Side-chain requirements for a nanobody against a Chaetothyriales CENP-V/GFA domain-containing protein

A protein surface built mostly from loops poses a mixed chemical problem: a binder has to cover nonpolar side chains while providing partners for the polar groups that it removes from water. The site considered here, on a CENP-V/GFA domain-containing protein from Chaetothyriales, was of this kind, with methionines, prolines and aromatic rings lying among acids, amides and exposed backbone.

Target sequence: MSQRPEKVTGGCLCGSIRFDVAFPEEAPWPPNSCSCQCGICRKFSGSLISHDLILMPQQLSDITKAPTYKEYQSSEGGYRSFCSNCGSGLTWKLSFIPDMVIVFLGTIDEEFLMGNKIGDSEEQTEVGLTIKRDGGLCKELTSMNYGHIFWNNRIPGVTDQESLAGPKFPGSFPME

Starting nanobody (VHH) sequence: EVQLVESGGGLVQAGGSLRLSCVASGITISNQWMAWYRQPPGNERDWVATIVGKRTNYADSVKGRFTVSRDNAKNTLYLQMNSLEPEDTATYYCWDLKYWIWGQGTLVTVSS

Modelled complex:
Amino acid sequence: MSQRPEKVTGGCLCGSIRFDVAFPEEAPWPPNSCSCQCGICRKFSGSLISHDLILMPQQLSDITKAPTYKEYQSSEGGYRSFCSNCGSGLTWKLSFIPDMVIVFLGTIDEEFLMGNKIGDSEEQTEVGLTIKRDGGLCKELTSMNYGHIFWNNRIPGVTDQESLAGPKFPGSFPME
Amino acid sequence: EVQLVESGGGLVQAGGSLRLSCVASGITISNQWMAWYRQPPGNERDWVATIVGKRTNYADSVKGRFTVSRDNAKNTLYLQMNSLEPEDTATYYCWDLKYWIWGQGTLVTVSS
């Protein structure tokens, strides 16, 4: 079993926008990723931390043709895409870095994050139904090798846990 | 501390070649997302080429003429520029995404 998949899939909550993310041999594996605790990411995602997959545009299938695809300009040169039917935030990009697109990791399908359900593995326990899974790529997809940006916005005891491995940057990536 | 230093620019005749170097210090650039940009006189900075791991990509205006490469042992990024045209005249900058750092630039002037 290869650690590098040919692709993973994802999309918005309602399914009207679907995409593939390709990992051809020349693409980095594990892929580049970062997290962000800036106010824009929090408001856009509805989460305290966004987790971002950093891709070249050729790795992401074209989502701009879906009827529900919309963009919002969230900053100078910054554009965030979302589904107009269900509101799911999907990507962000910077117009001055045209060879980069960010995919929000929460839009990747759960079988790639957590693995596929092992058939007939559902088991009723005292604390509820349990399911066994295999083949998840969560560690590879969430390496955070590009670090945790806007670390100064961290919430002590909530968003600053040790499991957030990788470098921490007070604001955006360092620009000294 | 962390620096990128470009070199290899100069005056060249149209049709000629130059090789730019970008030496990194304070960081290791192997497998990093790095790029070349250029700023023509009086204009904005434009993307030229990117390298990430083994993957390279090029702006349409330079595809087939320019090659980006990296020497991990020397911690150096290169831009080989062939078949230069007057439109290639610009200050060329090396850039690292992870650290969001630019070099000071190296001027390339292509004379007709």
């Amino acid at each position: 079993m290869s650690q590098r998949p040919e692709k993973v899939t994802g999309g918005c909550l309602c399914g009207s926008i679907r995409f593939d993310v390709a990992f051809p041999e020349e693409a980095p594996w594990p892929p580049n990723s970062c997290s962000c605790q800036c106010g824009i990411c929090r408001k856009f995602s509805g989460s305290l931390i966004s987790h971002d997959l950093i891709l070249m545009p050729q790795q992401l299938s074209d989502i701009t043709k879906a009827p529900t695809y919309k963009e919002y300009q969230s900053s100078e040169g910054g554009y965030r895409s979302f589904c107009s039917n269900c509101g799911s935030g999907l990507t962000w990009k910077l117009s001055f870095i045209p060879d980069m697109v960010i995919v929000f990791l929460g839009t990747i399908d759960e079988e790639f994050l957590m693995g596929n359900k092992i058939g007939d593995s559902e088991e009723q326990t005292e604390v509820g139904l349990t399911i066994k899974r295999d083949g998840g790529l969560c560690k590879e997809l969430t390496s955070m090798n590009y670090g945790h940006i806007f670390w100064n916005n961290r919430i002590p005891g909530v968003t600053d846990q040790e499991s957030l491995a990788g470098p921490k940057f007070p604001g955006s990536f360092p620009m000294e | 501390e962390v620096q990128l230093v470009e070199s290899g620019g100069g005056l060249v005749q149209a049709g000629g070649s130059l090789r730019l170097s970008c030496v990194a210090s304070g960081i290791t650039i192997s497998n990093q997302w790095m790029a070349w940009y250029r700023q023509p006189p009086g204009n904005e900075r434009d993307w030229v080429a990117t390298i990430v791991g083994k993957r390279t990509n090029y702006a349409d205006s330079v595809k087939g003429r320019f090659t980006v490469s990296r020497d991990n042992a020397k911690n150096t990024l290169y831009l080989q520029m062939n078949s230069l045209e007057p439109e290639d005249t610009a200050t060329y900058y090396c850039w690292d995404l992870k650290y969001w750092i630019w070099g000071q630039g190296t001027l390339v002037t292509v004379s007709s």

All structures and changes in binding were computed predictions, and none was checked by experiment. Residues were numbered sequentially along each chain, without an antibody numbering scheme. Each design carried one nanobody mutation and was compared with the parent sequence, meaning the best design up to that point.

The first mutation, W33→Y in CDR1, replaced a tryptophan that lay against target I54, L55, M56, D99, M100 and Y146 and hydrogen-bonded through its backbone to Y146. The design was far less likely to bind, by the model. No reliable binding geometry emerged, so contacts could not explain the loss.

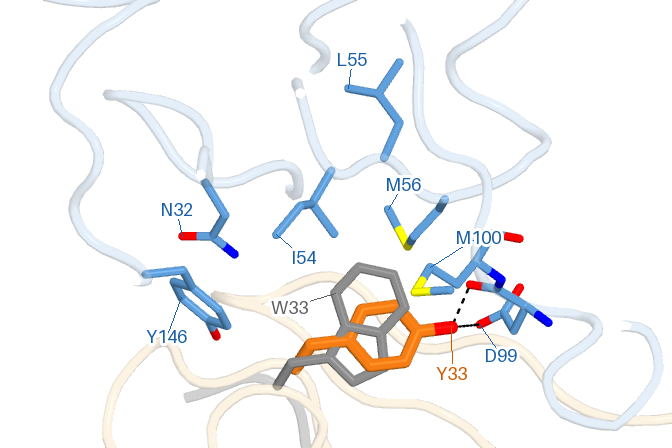
W33→Y, with the old side chain in gray, the new one in orange and target residues, including M56, D99, M100 and Y146, in blue. Only one of the repeated predictions is pictured each time, with dashes for its possible hydrogen bonds; a bond that most other predictions lack is treated as absent in the text.

In CDR3, L97→A shortened a leucine that touched target M100 and Y146. This was predicted to destabilize the complex greatly, and the nanobody could not be placed with confidence. A methyl group was probably too small to cover these side chains.

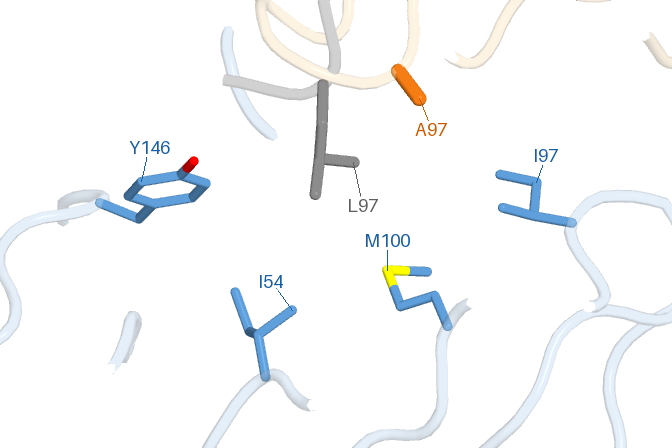
L97→A with target I54, I97, M100 and Y146.

V52→N put an amide in place of a CDR2 valine that rested on target P28 and M56. The mutation was predicted to stabilize the complex, and this design became the parent sequence. N52 kept the contact with target P28 and formed a hydrogen bond to target N32. Nearby, binder T50 gained packing against target D99, and binder K54 made a backbone-to-backbone hydrogen bond with target E26. The amide likely helped by engaging a polar partner to which valine could not bond.

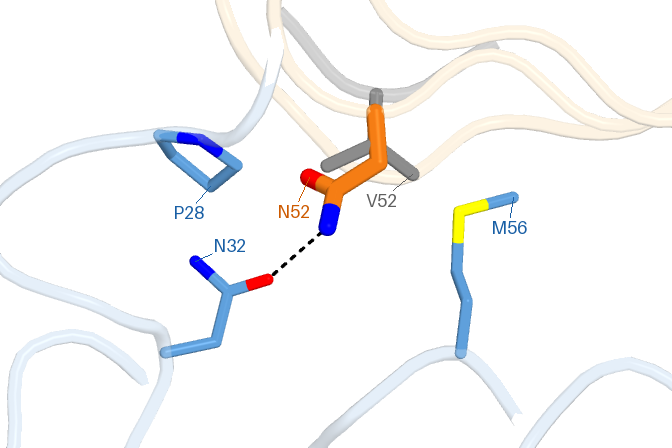
V52→N with target P28, N32 and M56.

N57→S altered a CDR2 asparagine that only grazed target M56, Q58 and D99. By the model, the design was less likely to bind. Serine formed a hydrogen bond to target D99, but binder T50 lost its packing on target M56, which may have outweighed the new bond.

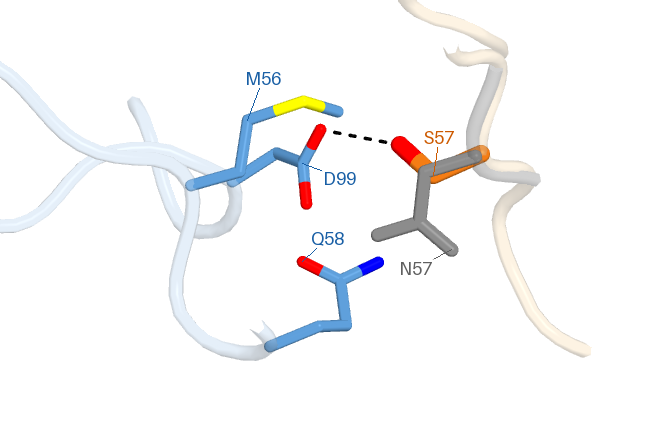
N57→S with target M56, Q58 and D99.

W33→M substituted a flexible chain for the indole that spanned target I54, L55, M56, D99, M100 and Y146. A large destabilization was predicted, with no dependable bound structure. Hydrophobic character alone was apparently insufficient at this position.

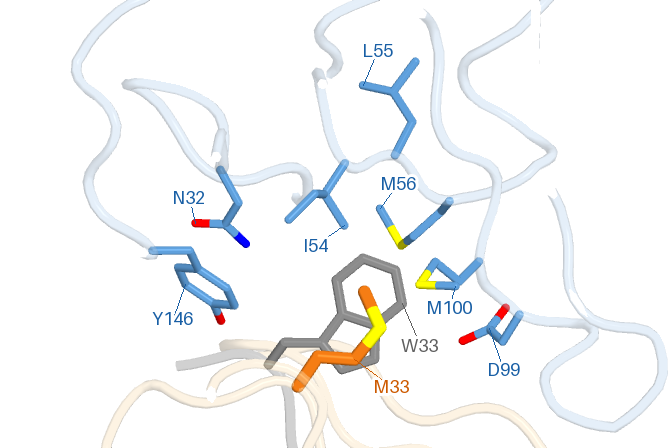
W33→M among target residues including I54, M56, D99 and Y146.

N57→G removed the side chain that lightly brushed target M56, Q58 and D99. Predicted binding was essentially unchanged, and the parent sequence was kept. Glycine made only a marginal contact with target M56, suggesting that the asparagine side chain contributed little in this background.

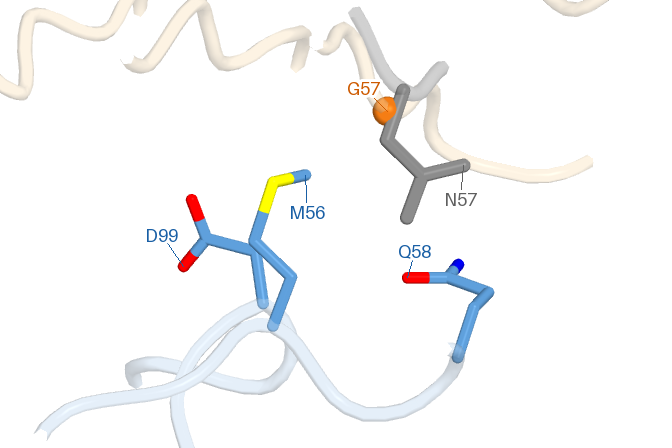
N57→G with target M56, Q58 and D99.

L97→V placed a shorter, β-branched residue where leucine met target M100 and Y146. The model rated this design much less likely to bind and gave it no trustworthy placement. Although nonpolar, valine probably lacked the reach or shape of leucine.

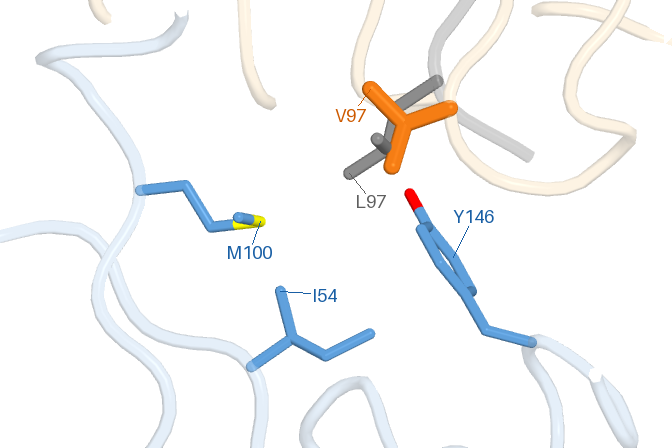
L97→V with target I54, M100 and Y146.

W33→Y was next made in the parent sequence carrying N52, where the tryptophan still contacted target I54, L55, M56, D99, M100 and Y146. It was predicted to stabilize the complex greatly and was carried forward. Y33 hydrogen-bonded to the backbone of target D99 and retained both the packing and the backbone hydrogen bond with target Y146, while binder N52 gained contact with target M56. Trading broad packing for a well-aimed hydroxyl plausibly accounted for the gain. Because the same mutation had fared badly alongside V52, its predicted benefit depended on the residue at binder position 52.

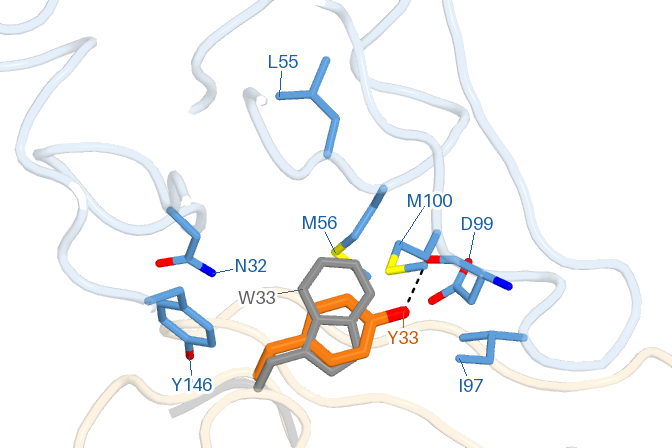
W33→Y among target residues including N32, M56, D99 and Y146.

Y33→H changed the ring that bonded to the target D99 backbone and leaned on target Y146. This design was far less likely to bind, by the model, and its orientation was uncertain. Histidine, though aromatic and polar, was probably too short to reproduce the hydroxyl's bond.

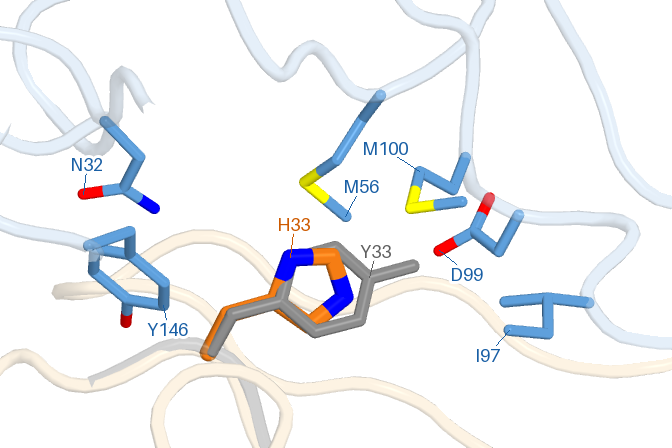
Y33→H laid onto the earlier design's pose, with target residues including M56, D99 and Y146.

In CDR3, K98→I replaced a lysine that hydrogen-bonded to the backbone of target N145 and lay along target Y146. The mutation was predicted to be strongly destabilizing, and no reliable complex was obtained. The isoleucine side chain could not donate a hydrogen bond, a likely cause of the loss.

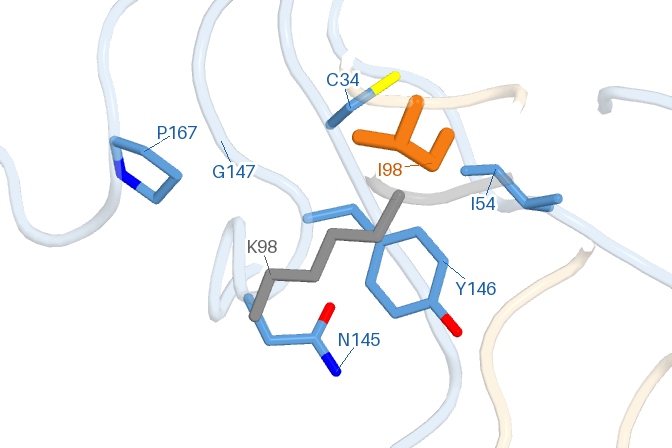
K98→I among target residues including N145, Y146 and P167.

L97→I exchanged the leucine against target M100 and Y146 for its isomer. Binding became much less likely, by the model, with no well-defined arrangement of the partners. Since size and hydrophobicity were preserved, the position of the branch appeared to matter, consistent with the valine result.

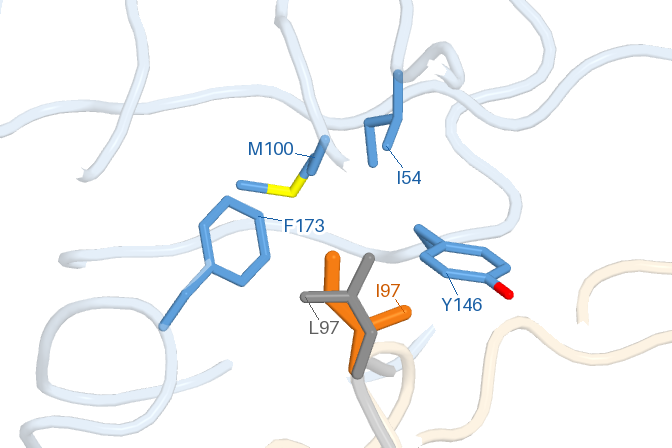
L97→I with target I54, M100, Y146 and F173.

Q32→D introduced an acid at a CDR1 position in slight contact with target Y146. It was predicted to destabilize the complex severely. Aspartate touched the same residue just as lightly, so the contacts did not explain the result.

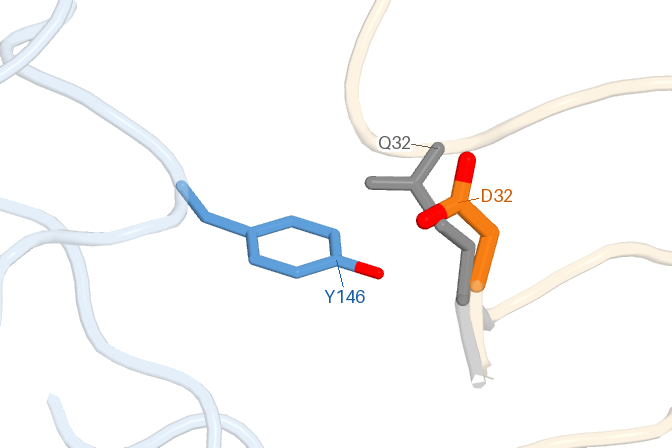
Q32→D with target Y146.

W100→V reduced the CDR3 tryptophan that covered target I97, F173 and P174. The model judged the design far less likely to bind and could not position it reliably. Valine presumably could not span this broad nonpolar patch.

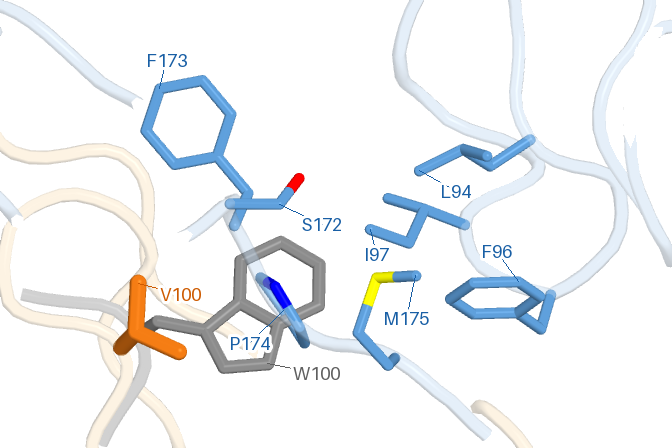
W100→V among target residues including I97, F173, P174 and M175.

T50→E replaced a CDR2 threonine that sat against target M56 and D99 and hydrogen-bonded to the latter. The predicted destabilization was large, and no credible bound geometry was found. A longer, negatively charged side chain would probably have lost that bond and repelled the aspartate.

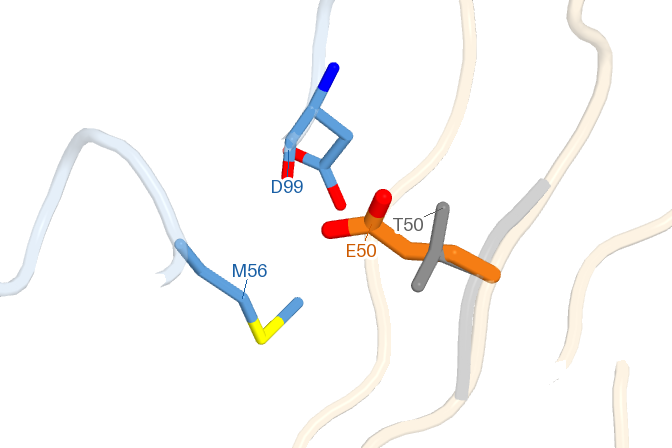
T50→E laid onto the earlier design's pose, with target M56 and D99.

R55→L changed a CDR2 arginine that contacted target E26 and M56 and shared a backbone-to-backbone hydrogen bond with E26. The design was more likely to bind, by the model, and became the parent sequence. Leucine preserved those interactions and added packing against target P24, A27, Q58 and Q59. Binder Y33 gained contact with target M56, and the backbone of binder T56 bonded to target Q58. In exchange, binder Y37 lost its bond to the target F96 backbone, and binder N57 lost packing on target M56 and a bond to target Q58. A compact nonpolar side chain seemed to fit here better than a long cation, despite the neighboring acid.

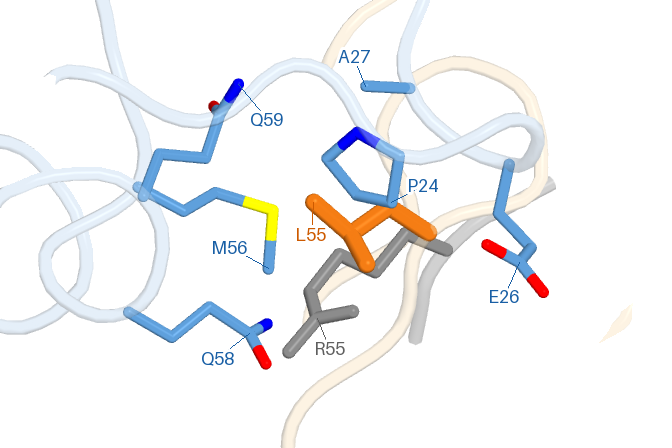
R55→L with target P24, E26, A27, M56, Q58 and Q59.

Y33→D replaced the tyrosine that now touched target M56 and bonded to the target D99 backbone. The complex was predicted to be greatly destabilized. Aspartate kept only its backbone hydrogen bond to target Y146, while binder L55 and Y99 lost contact with target P24 and F169, respectively. Loss of the ring and hydroxyl, together with a negative charge near target D99, was the probable cause.

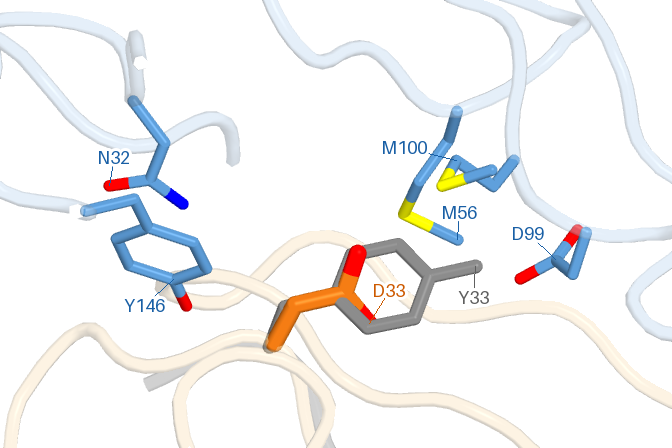
Y33→D among target residues including M56, D99 and Y146.

K98→R substituted another cation for the lysine that engaged the target N145 backbone and target Y146. The design was about as likely to bind, by the model, and lysine was retained. Arginine reproduced both interactions; binder Q32 gained packing on target Y146, and binder L55 lost it on target P24. Either long, positively charged donor appeared adequate.

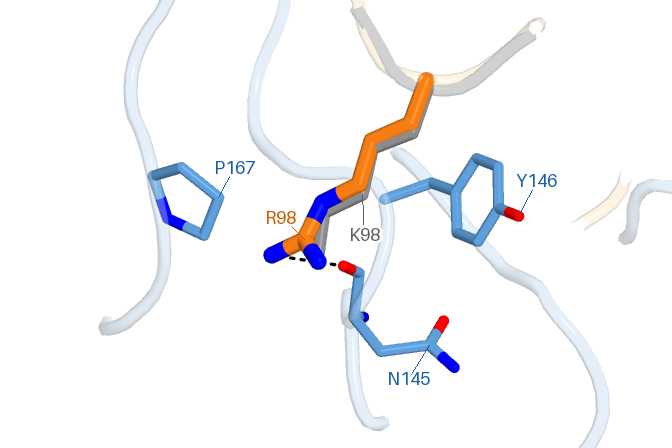
K98→R with target N145, Y146 and P167.

Y99→F removed the hydroxyl from a CDR3 tyrosine resting on target F169. The mutation was predicted neither to stabilize nor to destabilize the complex appreciably, and it was not carried forward. Phenylalanine lay against target P174 instead, suggesting that the hydroxyl was dispensable and that one nonpolar contact could substitute for another.

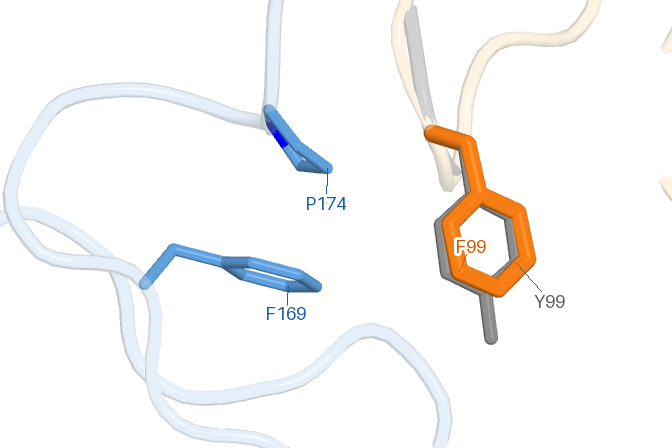
Y99→F with target F169 and P174.

The best design overall combined W33→Y, V52→N and R55→L. It was far more likely to bind than the starting nanobody, by the model, and its interface was predicted with confidence.

Final sequence: EVQLVESGGGLVQAGGSLRLSCVASGITISNQYMAWYRQPPGNERDWVATINGKLTNYADSVKGRFTVSRDNAKNTLYLQMNSLEPEDTATYYCWDLKYWIWGQGTLVTVSS

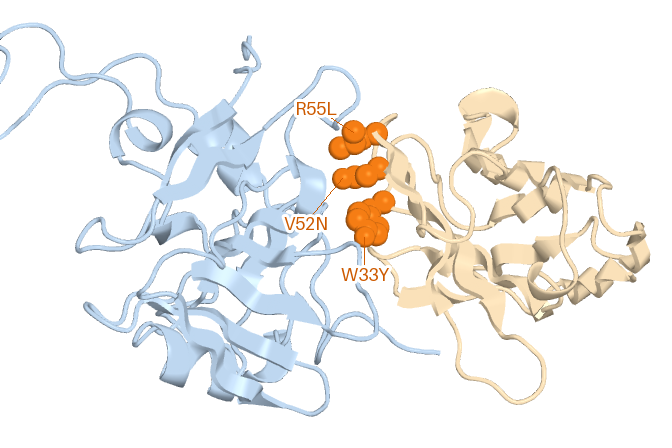
The whole final complex, with the target in pale blue, the binder in pale orange and the side chains that differ from the start as orange spheres.

Taken together, the predictions favored a binder that paired specific hydrogen bonds with closely fitted nonpolar side chains. In CDR1 and CDR2, they favored tyrosine at position 33 to reach the target D99 backbone, provided that it was accompanied by asparagine at 52, which bonded to target N32. They also favored the small hydroxyl-bearing T50 beside target D99, and leucine at 55 against target P24, E26, A27, M56, Q58 and Q59. In CDR3, the preferred residues were leucine at 97 against target M100 and Y146, lysine or arginine at 98 for the target N145 backbone, and tryptophan at 100 over target I97, F173, P174 and M175. Binder W47 on target P98 and D99, and binder W95 on target I97, added packing but were never varied.

The predictions tolerated phenylalanine at binder position 99 and glycine, though not serine, at 57. They disfavored acids at 32, 33 and 50, methionine or histidine at 33, alanine or β-branched residues at 97, isoleucine at 98 and valine at 100. Each preference was established in a particular background, and, as binder positions 33 and 52 showed, a change at one position could reverse the predicted effect of a mutation at another.